Designing a nanobody against an Hpt domain from Devosiaceae

The site on this Hpt domain-containing protein from Devosiaceae poses a problem of mixed chemistry. Hydrophobic side chains on its helices lie close to both acidic and basic residues, several of them in loops. A binder has to cover the nonpolar surface while accommodating charges of either sign around it. The binder here is a nanobody (VHH) of 112 residues, and the target sequence may be one domain of a larger protein.

Target sequence: MARSLEALFPAAYEAAARRRPIDLVHLAKQTLGDWALECEVMRMFDEVARTYFGRLEASTNSQELLVNLHALKGAASGVGAWGIVDMCKLAEHEVRQGDINPERIDDIAMTVEETRVFIAELLEDEPI

Starting nanobody: EVQLVESGGGLVQAGGSLRLSCVASGIIDDDDVLAWYRQPPGNERDWVATIDSEQSGYADSVKGRFTVSRDNAKNTLYLQMNSLEPEDTATYYCWDLLKRIWGQGTLVTVSS

Structure prediction before any mutation:
């Protein structure tokens, strides 16, 4: 029995509205509350997200899309950017079904940008 | 200017319980991420727990014994500490992650 995309990926269809772009409780657990390390991890993600999304945008076939979606998803998961993770999971499913929603890459772009803005604002006054 | 003030520390015997409070002079809402840290005598400040509007996370050393909670209506963060051990002896600080404000600390001493 095939399930609807909303039933399979409820968080992706609901999450974009009101969730903080980075799960700071998750990040605290990962870093044992070391704020300097949290900042470093977020700065690394900011660089990586730009690079991985650029590769995703440049993809020309299903295999490239899946590889680049997986890479972006992995980086996002490490920092607790669950909105990006959930969108990448939905996009991977659509690519495997041979029918990616034309707007899906734009949805990921918007979510990545929101996350990068949040990081920039949060870290505005932090020393490197 | 927001200030954080901890209270509820004191002397307690091992196995006992304490509840710490951290009262903010400003508004705490669903966007805030709040935490407890502790500094044992002569040591660095260690993370204890973090809470946001949806979830909480704990250091392994306190998991199952400590519970963090918040009451936004009272602008207060709580730490319920059960089954206290002598190694829980420390000054406990609250922290507002997004505002980057520390409280002044409250001393907890657990005697054996």
């Amino acid at each position: 029995m095939a399930r609807s995309l909303e039933a399979l990926f409820p968080a992706a269809y609901e999450a974009a509205a009101r969730r903080r772009p980075i799960d700071l409780v998750h990040l605290a657990k990962q870093t044992l509350g070391d704020w300097a390390l949290e900042c470093e991890v977020m700065r690394m993600f900011d660089e990586v997200a730009r690079t991985y999304f650029g590769r995703l945008e440049a993809s020309t076939n299903s295999q490239e899309l899946l590889v680049n979606l997986h890479a972006l998803k992995g980086a996002a998961s490490g920092v607790g950017a669950w909105g990006i993770v959930d969108m990448c999971k939905l996009a991977e499913h659509e690519v495997r079904q041979g029918d990616i929603n034309p707007e899906r890459i734009d949805d990921i772009a918007m979510t990545v940008e929101e996350t990068r803005v949040f990081i920039a604002e949060l870290l505005e006054d932090e020393p490197i | 200017e927001v200030q954080l003030v901890e209270s509820g520390g004191g002397l307690v015997q091992a196995g006992g319980s304490l509840r710490l409070s951290c009262v903010a002079s400003g508004i705490i809402d669903d966007d805030d991420v709040l935490a407890w840290y502790r500094q044992p005598p002569g040591n660095e400040r260690d993370w204890v727990a973090t809470i946001d509007s949806e979830q909480s996370g704990y250091a392994d050393s306190v998991k199952g014994r400590f519970t963090v909670s918040r009451d936004n209506a009272k602008n207060t963060l709580y730490l319920q500490m059960n089954s206290l051990e002598p190694e829980d002896t420390a000054t406990y600080y609250c922290w507002d992650l997004l505002k980057r404000i520390w409280g002044q600390g409250t001393l907890v001493t657990v005697s054996s």

All structures and effects on binding come from computation rather than measurement, so they may be mistaken. Residues are numbered sequentially along each chain, without an antibody numbering scheme. Each round changes the parent, meaning the best design so far, and is judged against it.

In the starting model, the nanobody's CDR1 touches target R20 and L24, while CDR2 lies against target D23, V25 and A28. Framework residues Y37 and W47 cover the target stretch from A28 to G33, and CDR3 reaches target W35, L122 and E126.

Round 1. D to G at position 30 in CDR1, together with D to E at position 52 in CDR2, is predicted to be damaging. D30 only grazes target R20, and glycine keeps no steady contact. D52 rests on target V25, near the like charge of target D23. The longer E52 gains a salt bridge with target R20 and a hydrogen bond to the backbone of target L24, but it gives up V25 and remains close to D23. Lost packing or a more flexible CDR1 may outweigh the new bonds, though the two changes cannot be separated. The parent stays.

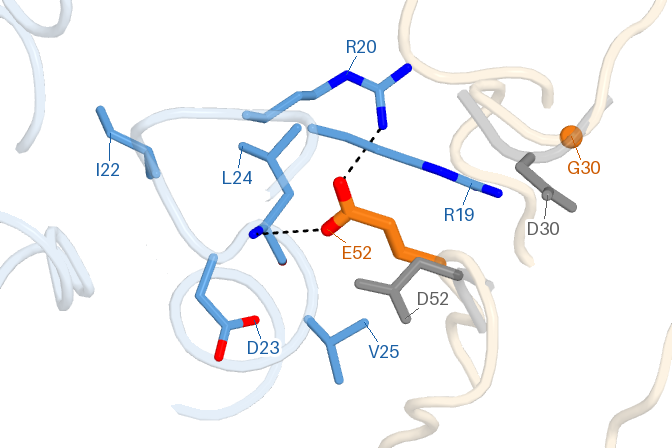
D to E at position 52 and D to G at position 30 near target R20, D23, L24 and V25, with old side chains gray, new ones orange and target residues blue. In every panel, a dashed line is a polar contact in that particular model; some don't hold up in repeat predictions, and the text doesn't count them.

Round 2. The pairing of D to S at position 32 in CDR1 with R to M at position 100 in CDR3 is predicted to be severely damaging. In the parent, D32 merely brushes target R20. R100 does much more, packing against target W35 and E126, donating a hydrogen bond to the backbone of target L122 and forming a salt bridge with E126. The variant has no reliable bound structure to inspect. Methionine can supply neither polar interaction, which makes it the likelier cause, but this round does not isolate it. Both changes are dropped.

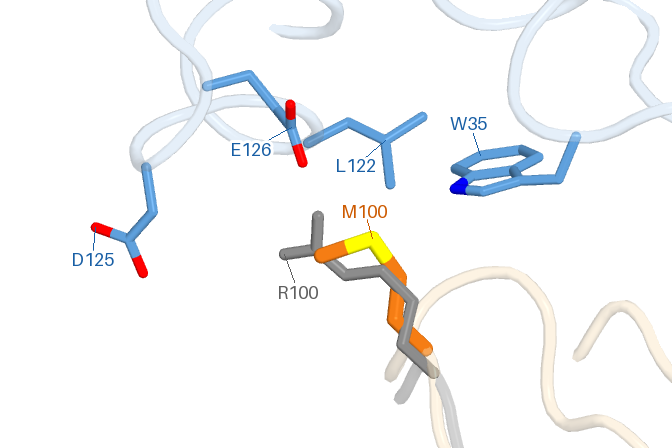
R to M at position 100, with target W35, L122, D125 and E126.

Round 3. L to N at position 98 in CDR3 is predicted to be damaging. The leucine lightly touches target R20, L24 and L122, whereas asparagine keeps only the faint contact with R20. A polar amide is probably a poor neighbor for two leucines, so even marginal hydrophobic contact may be worth having here. L98 is retained.

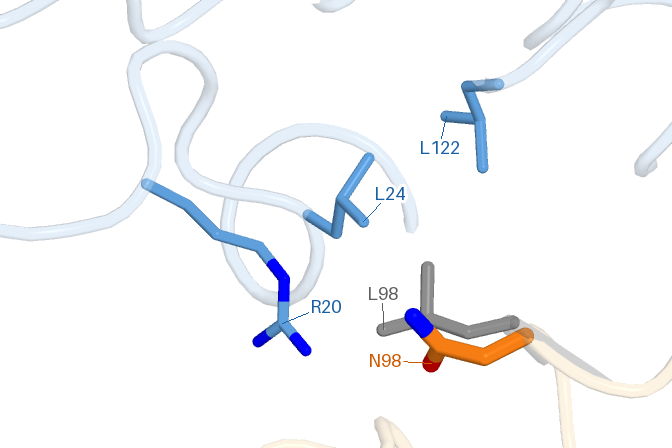
L to N at position 98, with target R20, L24 and L122.

Round 4. The next change, L to W at position 97 in CDR3, is predicted to be damaging. Leucine packs on target W35, and the larger indole extends this to target L24, E38 and L122. The nanobody's V33 also gains contact with target R20. However, its R100 loses both the hydrogen bond to L122 and the salt bridge with E126. The bulky ring seems to gain packing by disturbing a more valuable polar anchor, and the parent keeps L97.

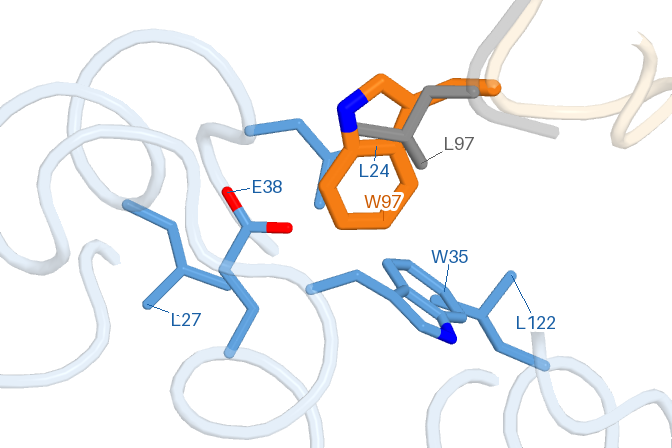
L to W at position 97, with target L24, W35, E38 and L122.

Round 5. For T to Q at position 50 in CDR2, the predicted effect is severely damaging. Threonine sits against target V25 and A28, a small nonpolar patch that suits a compact, branched side chain. With glutamine, the nanobody cannot be placed on the target with confidence. A plausible reason is that the longer, more polar side chain has no room there. T50 remains.

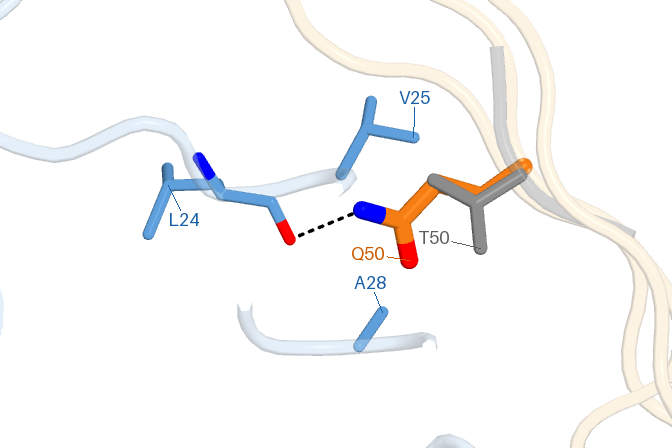
T to Q at position 50, with target L24, V25 and A28.

Round 6. G to A at position 57 in CDR2 is predicted to be advantageous. Glycine makes only glancing contact with target V25 and K29, while alanine packs against K29. Lysine offers a stretch of hydrocarbon beneath its charged tip, and a methyl group can rest there with little added bulk. Alanine may also make the backbone less flexible. This variant becomes the parent.

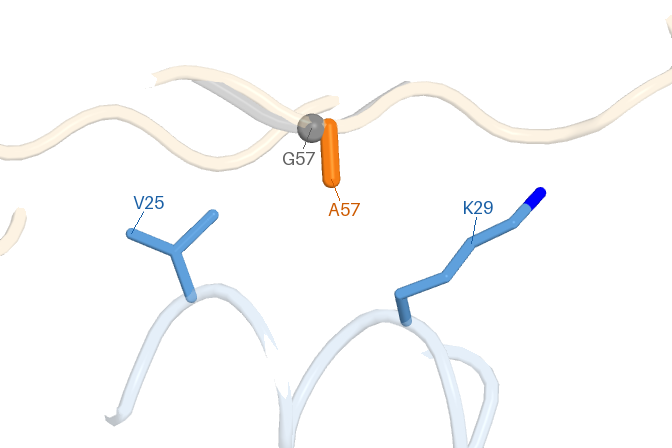
G to A at position 57, with target V25 and K29.

Round 7. R to Y at position 100 is predicted to be severely damaging. The parent's arginine still packs on target W35 and bonds to the L122 backbone and to E126, but the tyrosine variant finds no dependable binding position. An aromatic ring could in principle lie against W35, yet it cannot form a salt bridge. Since this change is made alone, it shows that position 100 matters and suggests that its positive charge is the reason. The parent is kept.

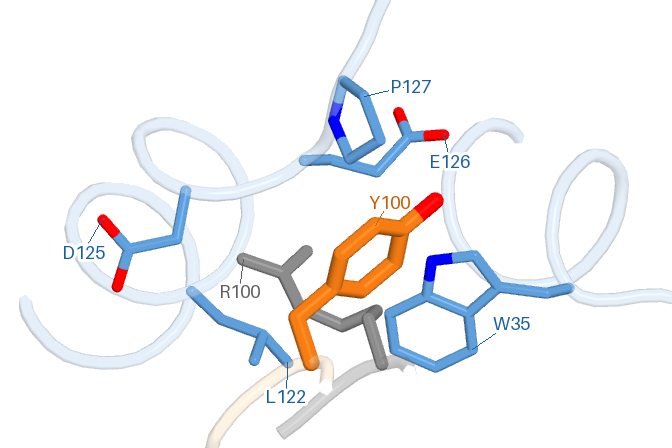
R to Y at position 100, with target W35, L122, E126 and P127.

Round 8. D to S at position 31 in CDR1 is predicted to be tolerated, with no clear gain or loss. Both residues hydrogen-bond to target R20 through the backbone. That bond does not call on the side chain at position 31, which likely explains why its charge is dispensable in this parent. With no benefit from serine, D31 stays.

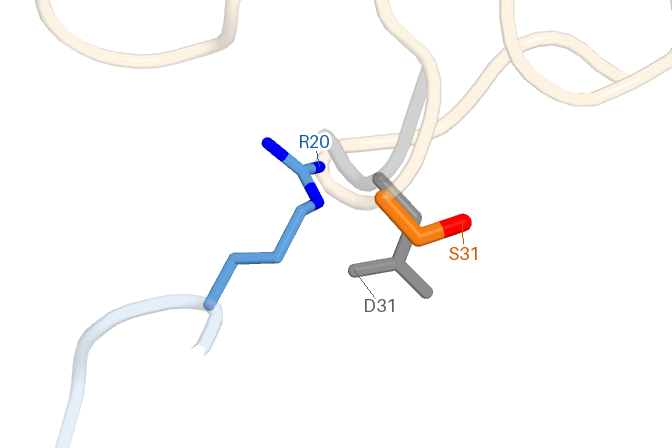
D to S at position 31, with target R20.

Round 9. At the same site, D to E at position 31 is predicted to be neutral. The backbone hydrogen bond with target R20 persists, and the extra reach of glutamate produces no new interaction. An acid beside an arginine does not necessarily form a salt bridge, since the two must also point toward each other. The change is not carried forward.

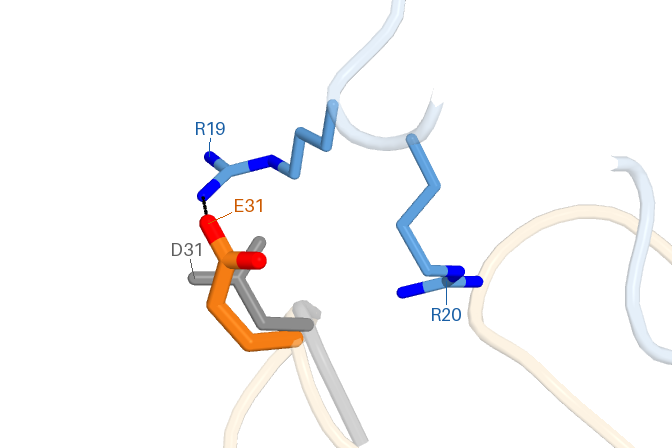
D to E at position 31, with target R19 and R20.

Round 10. Combining D to F at position 30 with D to N at position 52 is predicted to be severely damaging. D30 has no steady target contact in this parent, and D52 packs on target V25 near D23. Asparagine would be expected to relieve the repulsion from D23, yet the variant yields no trustworthy complex. The contacts do not explain this, and either change could be responsible. Both aspartates remain.

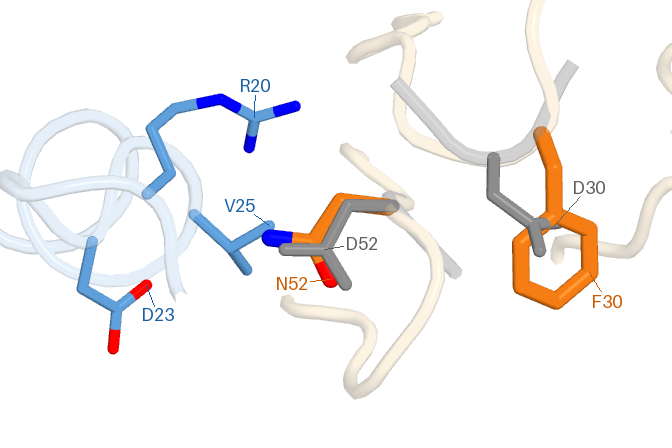
D to N at position 52 and D to F at position 30, with the variant laid onto the parent's pose near target R20, D23 and V25.

Round 11. R to G at position 100 is predicted to be severely damaging. Glycine removes the entire side chain that reaches target W35, L122 and E126, and no convincing bound arrangement emerges. Methionine, tyrosine and glycine differ greatly in size but all lack charge, so their similar outcomes point to the lost polar interactions more than to crowding. The parent keeps R100.

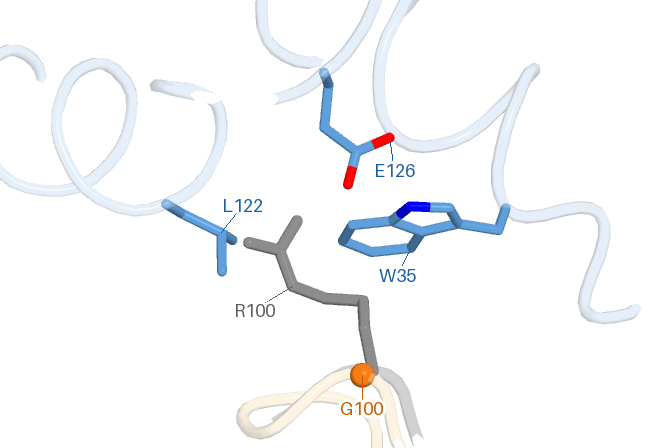
R to G at position 100, with the variant laid onto the parent's pose beside target W35, L122 and E126.

Round 12. The change of D to Y at position 32 in CDR1 is predicted to be advantageous. The aspartate has no steady target contact in this parent, and tyrosine only skims target R20. The clearer difference is next door, where the nanobody's D31 exchanges its backbone hydrogen bond with R20 for a salt bridge. Tyrosine may therefore act indirectly, settling the loop so that the neighboring acid faces the arginine. Y32 joins A57 in the new parent.

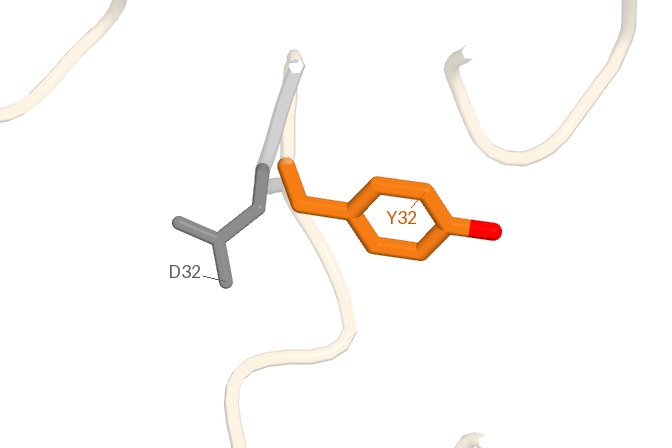
D to Y at position 32, with no target residue close enough to be drawn.

Round 13. Made together, E to F at position 54 in CDR2 and R to K at position 100 are predicted to be advantageous. E54 has no steady target contact, whereas phenylalanine packs on target R19, whose long side chain and flat guanidinium group can accommodate a ring. K100 trades packing on target W35 for packing on E126, and it preserves both the hydrogen bond to the L122 backbone and the salt bridge with E126. This fits a need for positive charge at position 100, although the gain cannot be assigned to either change alone. Both enter the parent.

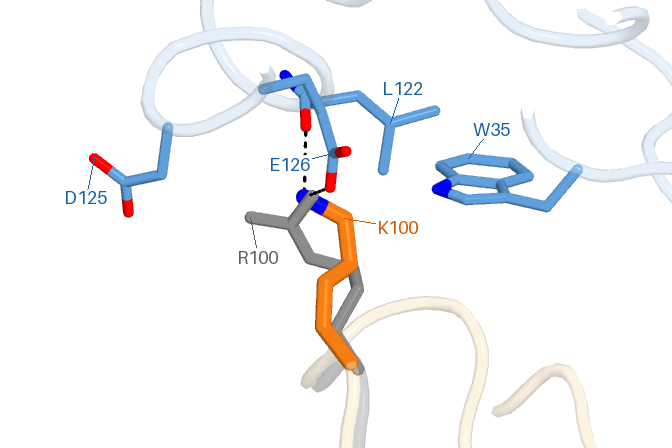
R to K at position 100, with target W35, L122, D125 and E126.

Round 14. S to A at position 56 in CDR2 is predicted to be tolerated, leaving the design about level with its parent. Each residue makes only slight contact with target V25. The hydroxyl appears to contribute little, and removing it adds no packing. S56 is retained.

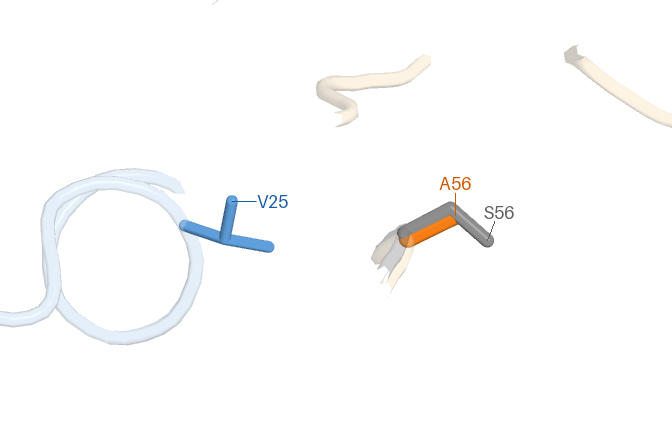
S to A at position 56, with target V25.

Round 15. D to L at position 31 is predicted to be damaging. The salt bridge with target R20 gives way to a backbone hydrogen bond. Farther off, target K29 loses a backbone hydrogen bond with the nanobody's Y58 and a salt bridge with its D60, both present in this parent. New packing of A57 on K29 and of L98 on R20 apparently does not compensate. Serine was tolerated here before D31 formed its salt bridge, so the charge may matter more now, or leucine may simply suit this polar spot less well. The parent stands.

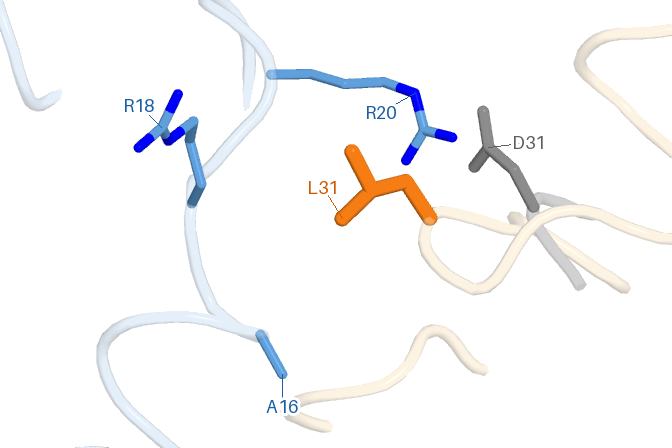
D to L at position 31, with target A16, R18 and R20.

Round 16. I to E at position 51 in CDR2, along with L to P at position 98, is predicted to be damaging. Position 51 stays in faint contact with target V25, while proline still brushes target L24 and L122 but no longer R20. The nanobody's A57 gains packing on target K29 and its L97 on target L24, but W47, Y58 and D60 all lose interactions with K29. A charge at a typically inward-facing position, or proline's restricted backbone, could shift how the nanobody sits. Neither change is isolated, and neither is kept.

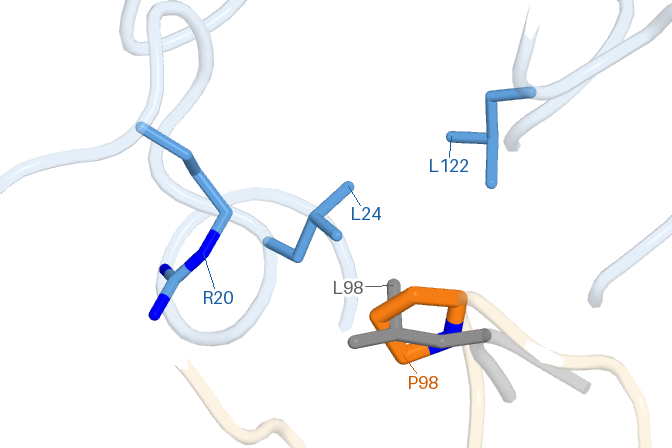
L to P at position 98, with target R20, L24 and L122.

The best design overall is the one from round 13. It carries D to Y at position 32, E to F at position 54, G to A at position 57 and R to K at position 100. It is predicted to be far better than the starting nanobody, and its interface is modelled with confidence.

Final nanobody: EVQLVESGGGLVQAGGSLRLSCVASGIIDDDYVLAWYRQPPGNERDWVATIDSFQSAYADSVKGRFTVSRDNAKNTLYLQMNSLEPEDTATYYCWDLLKKIWGQGTLVTVSS

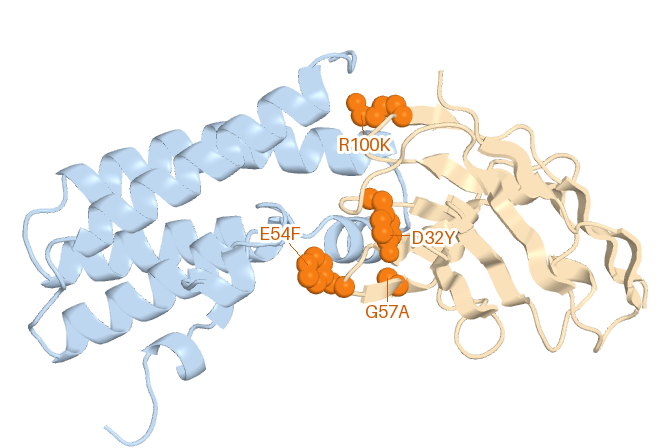
The whole final complex, with the target pale blue, the nanobody pale orange and the side chains that differ from the start shown as orange spheres.

For this target, the predictions favor a closely fitted nonpolar center bordered by complementary charges. The clearest requirement is a long, positive side chain at nanobody position 100, either arginine or lysine, reaching target E126 and the backbone of L122. In the final model, the nanobody's D31 and D52 both pair with target R20, even though D52 remains near target D23, which accepts a hydrogen bond from Q55. The nanobody's D60 and the backbone of its Y58 hold target K29.

In the center, the favored arrangement puts the nanobody's V33 on target L24, a compact T50 on target V25 and A28, and W95 and L97 on target W35, with L98 alongside. Framework Y37 and W47 cover the target surface around G33. At the edges, the predictions favor alanine at nanobody position 57, though its packing on K29 comes and goes between models, and tyrosine at 32. Phenylalanine at 54 lies against target R19 but is tested only together with K100.

The predictions argue against uncharged residues at nanobody position 100, glutamine at 50, tryptophan at 97, asparagine at 98 and, once its salt bridge has formed, leucine at 31. Paired changes at 30 and 52, or at 51 and 98, also fare poorly. Added contacts are no assurance of a predicted gain, especially when they cost the polar interactions with target R20, K29 or E126.